Target, a LuxR C-terminal-related transcriptional regulator from the Rhizobium/Agrobacterium group: MSSSYAQFLLSPPQQHEKLDVADEAIVQLLIEGATAKEIAETLSVSARTVEHRIERLKTRYGARNTVHLIAMLVTAHAEKMAEPKQG

Starting binder, a 126-residue nanobody: QVQLVESGGGLVQPGGSLRLSCAASGSISSTAMLGWYRQAPGKQRELVAHINGVGSTVYADSVKGRFTISRDNAKNTVYLQMNSLKPEDTAVYYCNEIGRFVYDPSAGRRRPGGSWGQGTQVTVSS

The two are predicted to dock like this:
């Protein structure tokens, strides 16, 4: 049950599309609990830009809302760190 | 808190190389994420690369394969090796911490802990 659920969360519907450098930074800051305003200040962009990028991330991952997106990202981050060390 | 000083910029011809340095005046956590940004005239500052505390790197598509970010924790310094420079790389380059926050009493909330330096000018003449 839990393994299949985690795999579902880690497999976004879009194929091999890569995140750009700003989206990767946003993902890391979201995992660390930063708000959109804090992310905007960190990256020197507008809060509206960050909100737009978060909406695109929600669409990309099939997240229902931002809380769901963060849960998906945290789970994917934890599993990525566990798997590379075993390979 | 910690001051970051960028250096290594200059004037180069297209195809040339430069190595930028970002030296901290005090201690930077070995786990901190650090980024290089650039701001061309009339443009907003944009992130071009970042490196985390374990050495994982991410690059903007426009510089991938040409730029390399690295860090030396013993020297509290982050580097940006820039190869195959193009006129569109012309900008002021800045480094900063990413993901560290400190409480700001004047704002009544936490703010990013890093601060912007003056940057270092890179000019690639065509």
């Amino acid at each position: 049950m839990s393994s299949s659920y985690a795999q579902f969360l880690l497999s976004p519907p879009q194929q091999h599309e890569k995140l750009d450098v700003a989206d990767e930074a946003i993902v890391q800051l979201l995992i660390e609990g930063a708000t959109a305003k804090e992310i905007a200040e960190t990256l020197s962009v507008s809060a509206r830009t960050v909100e737009h990028r978060i909406e695109r991330l929600k669409t990309r991952y099939g997240a229902r809302n931002t809380v769901h997106l963060i849960a998906m990202l945290v789970t994917a981050h934890a599993e990525k760190m566990a798997e590379p060390k075993q390979g | 808190q910690v001051q970051l000083v960028e250096s290594g910029g200059g004037l180069v011809q297209p195809g040339g190389s430069l190595r930028l340095s970002c030296a901290a005046s005090g201690s930077i956590s070995s786990t901190a994420m650090l980024g290089w940004y650039r701001q061309a005239p009339g443009k907003q500052r944009e992130l071009v690369a970042h490196i985390n505390g374990v050495g994982s790197t991410v690059y903007a598509d426009s510089v991938k394969g040409r730029f390399t970010i690295s860090r030396d924790n013993a020297k509290n310094t982050v580097y940006l090796q820039m190869n195959s420079l193009k006129p569109e790389d012309t900008a002021v380059y800045y480094c900063n911490e990413i993901g560290r926050f400190v409480y700001d009493p004047s704002a009544g909330r936490r703010r990013p802990g890093g601060s912007w330096g003056q940057g270092t000018q890179v000019t690639v003449s065509s």

The site is a mostly helical surface of the target, where nonpolar V21, A25, L29 and L43 lie among polar and charged residues such as E24, Q28, K37, E38, E41 and T42. The starting binder meets it with all three CDRs and part of its framework. Residues are numbered sequentially along each chain, not by an antibody scheme. All structures and binding effects here are computed, and none has been measured.

Round 1. If the binder undergoes F101S+P112R, its complex with the target is predicted to form far less readily. Both positions are in CDR3, where F101 rests against target L29, A34 and E38, and P112 against target E41 and T42. The variant has no reliable placement on the target. Losing an aromatic surface or a rigid proline could each be costly, and this round cannot separate them. The starting design stays.

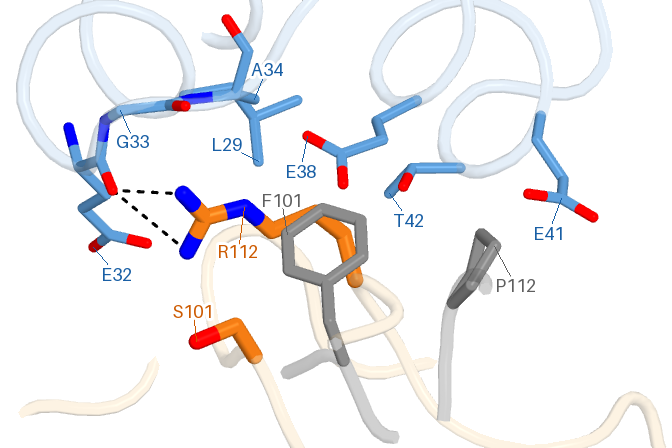
F101S+P112R near target L29, A34, E38, E41 and T42, with old side chains in gray, new ones in orange and target residues in blue. The close-ups each come from a single predicted structure, whose polar contacts are dashed; the text follows the consensus of the predictions, so the two can differ.

Round 2. Next to the starting design, the H50V variant is predicted to bind about equally well. In CDR2, H50 hydrogen-bonds to the backbone of target V21 and lies against E24 and A25. Valine touches only V21, and binder Y37 and A60 lose their packing on target L43 and V21. Binder K64 also leaves the like-charged target K18, which may offset the losses. The histidine's hydrogen bond looks dispensable, but the mutation is not kept.

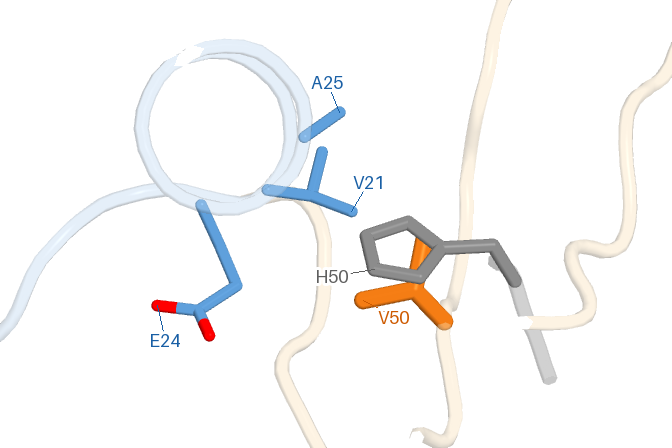
H50V with target V21, E24 and A25.

Round 3. Variant H50M on the binder; predicted affinity increases relative to the starting design. Methionine gives up the same hydrogen bond but, unlike valine, keeps the contact with target E24 and A25. Binder K64 again leaves target K18, while binder A60 and P112 lose touch with target V21 and T42. A long, flexible, nonpolar side chain probably fits this helix face better than a polar ring or a short branch. H50M becomes the best design so far.

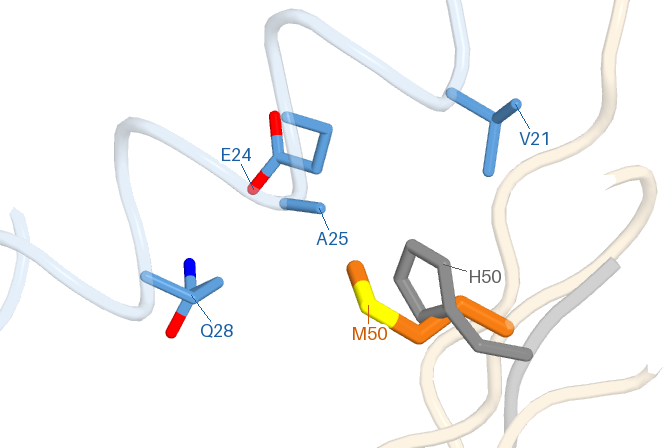
H50M with target V21, E24, A25 and Q28.

Round 4. All told, the R110N variant is expected to bind the target far more weakly than the best design so far. R110, in CDR3, lies along target E38 and forms a salt bridge with it. Asparagine is short and neutral, and with it the binder finds no dependable pose. The charge pair may be an anchor for the loop, and R110 stays.

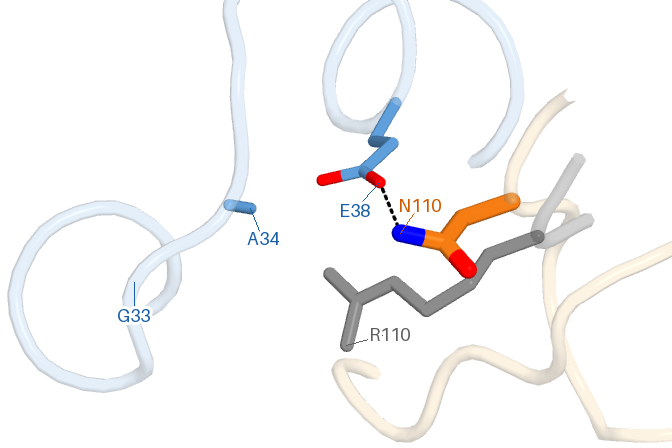
R110N with target G33, A34 and E38.

Round 5. The I98W change seems to hurt predicted binding. I98, in CDR3, sits against target L29 and T42. Tryptophan keeps those contacts, adds target A25 and L43 and hydrogen-bonds to Q28, but the binder now docks differently. The large ring may not fit the original arrangement, so its extra contacts could come at the expense of the wider interface. I98 stays.

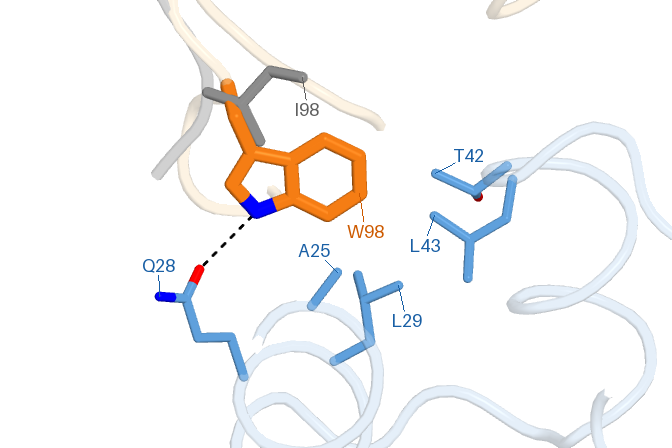
I98W with target A25, Q28, L29, T42 and L43, the old binder overlaid on the new pose.

Round 6. Binder with R110K: a weaker predicted hit than the best design so far. Lysine keeps the positive charge, yet holds no stable contact with target E38 or any other target residue. The pose shifts, with binder M33 taking up target E24 and A25, and binder L47 trading target V21 for L43. Charge alone appears insufficient, perhaps because arginine's longer reach and flat guanidinium group suit the carboxylate better. The mutation is dropped.

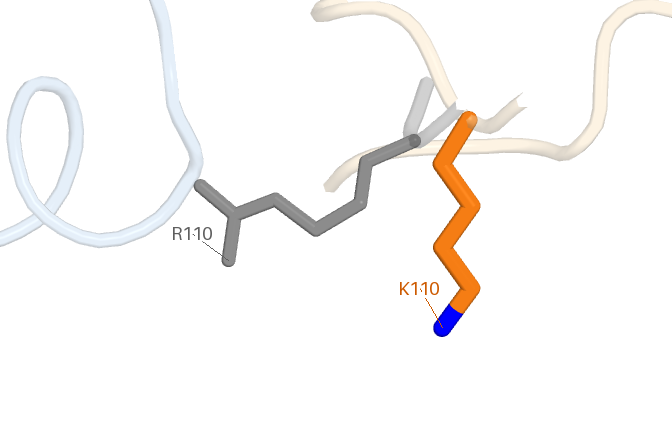
R110K, with the old binder overlaid on the new pose.

Round 7. If the binder undergoes P112E, the complex is predicted to form far less readily. P112 rests on target E41, whereas the glutamate variant cannot be placed with confidence. The mutation frees the loop backbone and brings a negative charge toward target E38 and E41, and both effects plausibly count against it. P112 stays.

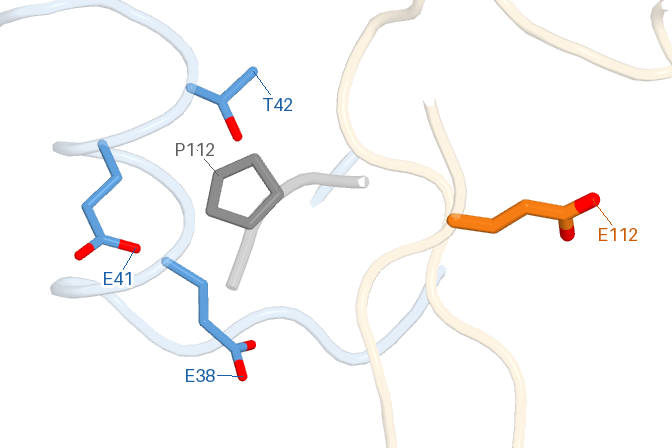
P112E with target E38, E41 and T42, the variant overlaid on the earlier pose.

Round 8. Next to the best design so far, the G99V+R109S variant binds far worse in the model. In CDR3, G99 only grazes target L29, while R109 forms a salt bridge with target E41 and lies against K37 despite their like charges. No convincing pose emerges for the variant. Valine may crowd or strain the loop, and serine cannot replace the salt bridge, but neither is tested alone. Both are dropped.

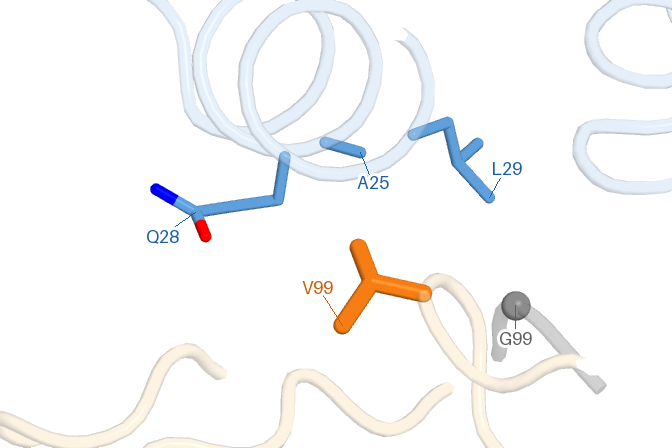
G99V with target A25, Q28 and L29.

Round 9. Variant M33T on the binder; computed affinity rises above that of the best design so far. In CDR1, M33 simply leans on target Q28. Threonine keeps that contact and adds a hydrogen bond, and framework R45 picks up packing and a hydrogen bond with target S44. A small hydroxyl-bearing side chain is likely a better partner for the glutamine amide than a long nonpolar one. The best design so far now carries M33T+H50M.

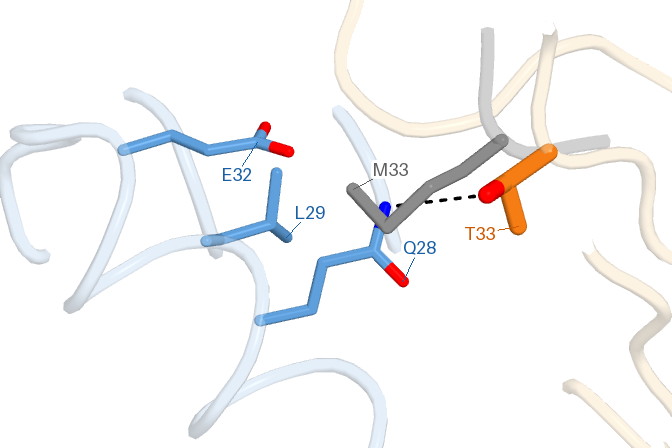
M33T with target Q28, L29 and E32.

Round 10. All told, R110N on this updated design is predicted to bind far more weakly. The salt bridge to target E38 disappears, and the asparagine only brushes E38 and E41. This agrees with round 4 and suggests that the gain in CDR1 cannot make up for losing the arginine. The mutation is dropped.

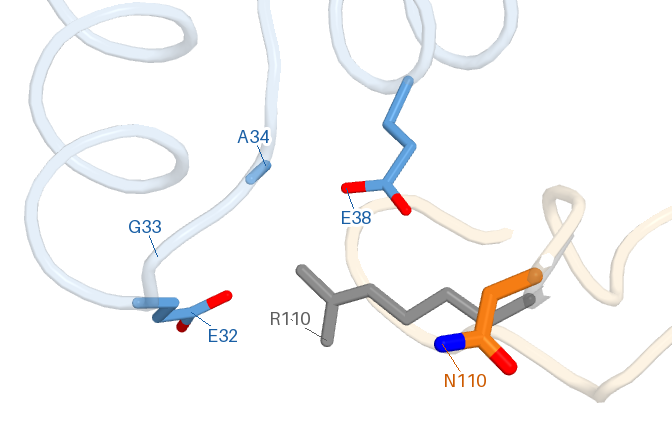
R110N with target E32, G33, A34 and E38.

Round 11. The R100N change seems to weaken modelled binding. Neither residue at this CDR3 position keeps a steady hold on the target. The losses are elsewhere, in the hydrogen bond from binder R45 to target S44 and in backbone hydrogen bonds linking binder Y59 and D61 to target V21 and D20. Local contacts do not explain this, though loop shape or reduced positive charge might. R100 stays.

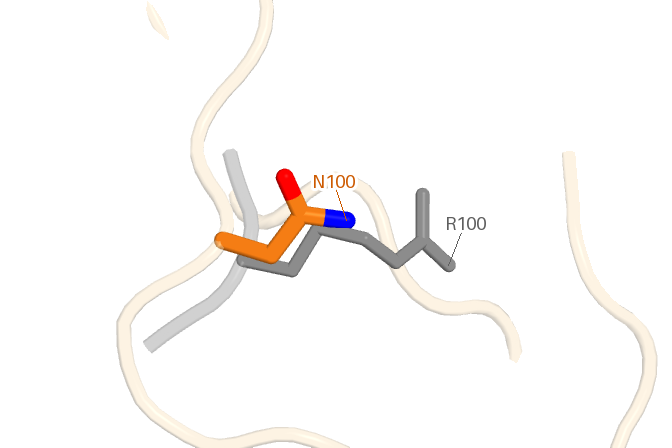
Close-up of binder mutation R100N.

Round 12. Binder with F101P+R109L: a far weaker predicted hit than the best design so far. The pair removes the ring that covers target L29, A34 and E38 along with the arginine that pairs with target E41, and no trustworthy pose remains. Proline may also bend CDR3 unfavorably. As in rounds 1 and 8, the cost cannot be assigned to one position, and neither mutation is kept.

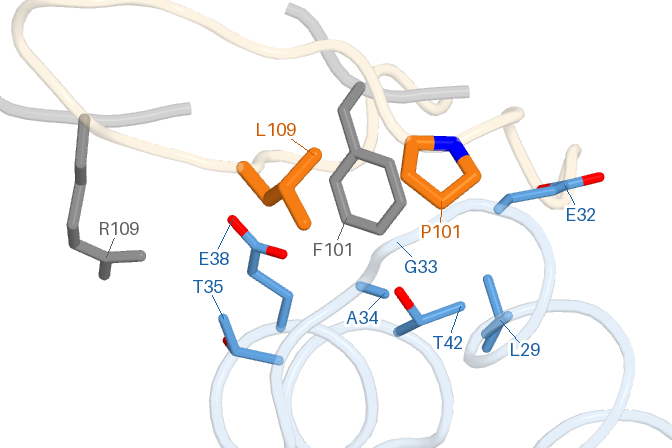
F101P+R109L with target L29, A34, E38 and neighboring residues, the variant overlaid on the earlier pose.

Round 13. If the binder undergoes V102E, the complex is expected to form less readily. Neither valine nor glutamate at this CDR3 position makes a lasting target contact, but binder Y37 loses its packing on target L43 and binder R45 lets go of target S44. The cause is unclear, although added negative charge near an acidic surface is one possibility. V102 stays.

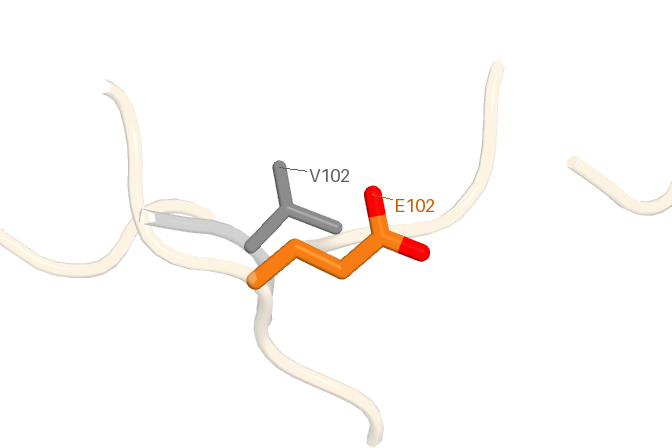
Close-up of binder mutation V102E.

Round 14. Next to the best design so far, the V58A+Y59T variant is predicted to bind better. Both CDR2 residues shrink without changing partners: A58 still touches target V21 and E24, and T59 keeps the backbone-to-backbone hydrogen bond with V21. Binder L47 replaces Y37 against target L43, and binder R45 releases target S44, so that contact looks optional. Less bulk may let the strand settle more comfortably, but the contacts give no clear reason and neither mutation can be credited alone. Both are carried forward with M33T+H50M.

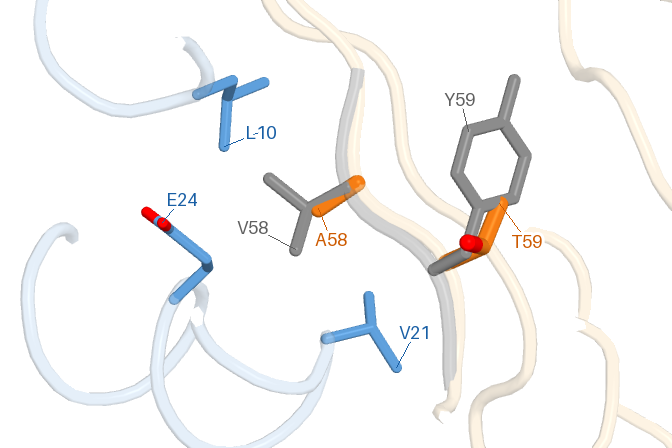
V58A+Y59T with target L10, V21 and E24, the old binder overlaid on the new pose.

Round 15. Variant R110F on the binder; predicted affinity falls far below that of the best design so far. Phenylalanine hardly reaches target E38 and cannot form the salt bridge. The hydrogen bonds from binder T33 and D61 to target Q28 and D20 also go, as does binder L47's contact with target L43, while binder V54 newly meets target K80. Bulk appears to be no substitute for arginine's charged tip, and R110 stays.

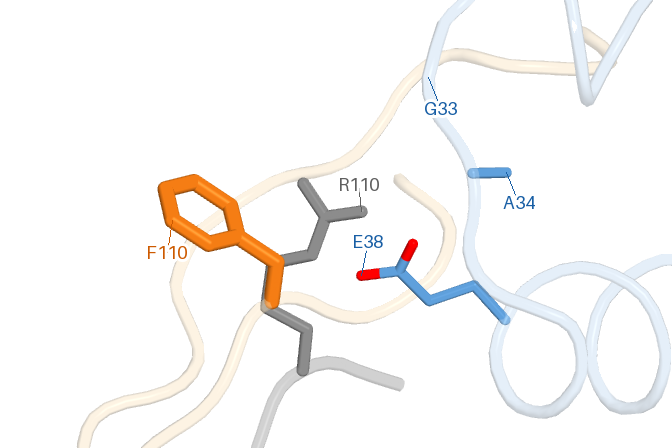
R110F with target G33, A34 and E38.

Round 16. All told, P112E on the current design binds far more weakly in the model. The glutamate loses proline's contact with target E41 and the pose shifts, separating binder I98 from target T42 and binder R109 from target K37. As in round 7, repulsion and a looser loop are plausible causes. The mutation is dropped.

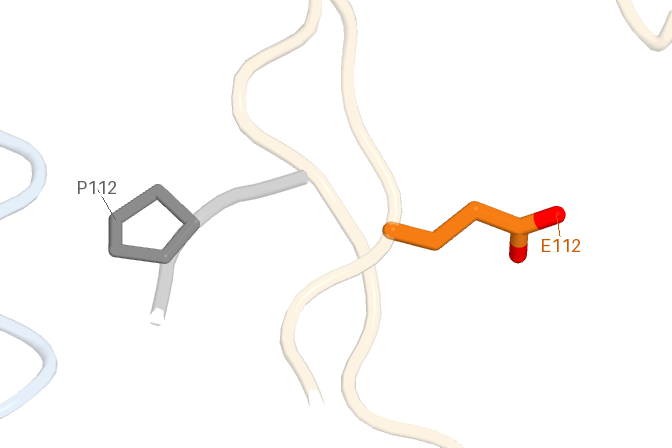
P112E, with the old binder overlaid on the new pose.

Round 17. The T59L change seems to do little or nothing to predicted binding. Leucine makes the same backbone hydrogen bond with target V21 as threonine, and as tyrosine did earlier. Because the contact uses the main chain, the position probably tolerates varied side chains. T59 is retained.

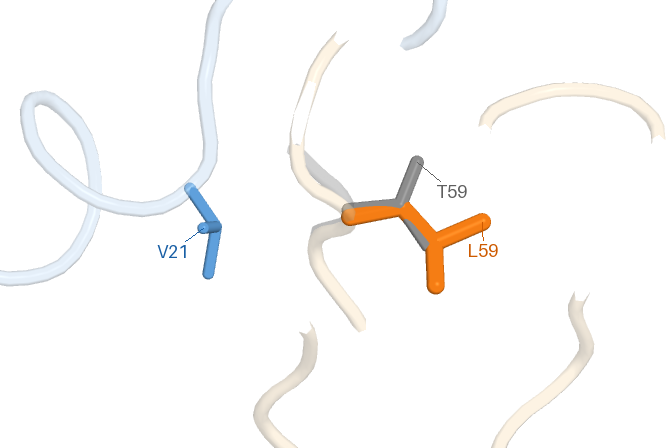
T59L with target V21.

Round 18. Binder with P112F: a weaker predicted hit than the best design so far. Phenylalanine keeps the contact with target E41, adds T42 and gains a backbone hydrogen bond to E41, so the contacts do not explain the decline. The penalty is milder than with glutamate, which fits a position that both dislikes negative charge and benefits from proline's rigidity. P112 stays.

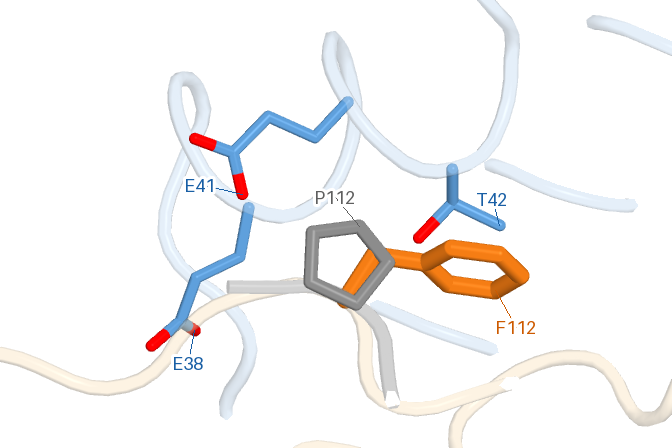
P112F with target E38, E41 and T42.

The best design overall is the one from round 14, carrying M33T+H50M+V58A+Y59T. It is predicted to bind far better than the starting design, and its interface is modelled with confidence.

Final binder: QVQLVESGGGLVQPGGSLRLSCAASGSISSTATLGWYRQAPGKQRELVAMINGVGSTATADSVKGRFTISRDNAKNTVYLQMNSLKPEDTAVYYCNEIGRFVYDPSAGRRRPGGSWGQGTQVTVSS

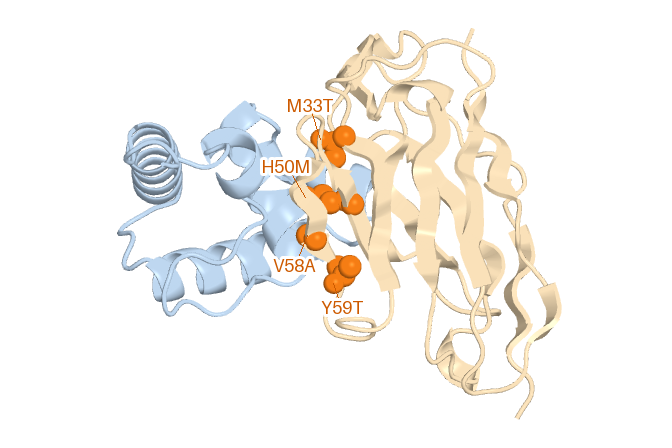
The final complex, with the target in pale blue, the binder in pale orange and the side chains that differ from the start as orange spheres.

For this target, the predictions favor a positively charged CDR3 facing the acidic pair E38 and E41. The clearest need is arginine at binder position 110, paired with target E38, where lysine, asparagine and phenylalanine all fall short. Binder R109 and R111 form salt bridges with target E41, and proline is preferred beside them at 112. Binder F101 covers target L29 and A34, and a medium-sized I98 fits against target T42. The case for F101 and R109 rests on paired mutations, and R111 is untested.

On the rest of the site, the predictions favor a small hydrogen-bonding residue at binder 33 for target Q28 and a flexible nonpolar one at binder 50 for target V21, E24 and A25. The compact A58 and T59 pair does well, with position 59 binding target V21 through its backbone. Framework Y37, L47 and D61 complete the interface at target T42, L43, V21 and D20. The models argue against adding acidic residues to CDR3, putting large rings at 98 or 112 for the sake of extra contacts, and assuming that R100 and V102 are free to change because they lack steady target contacts.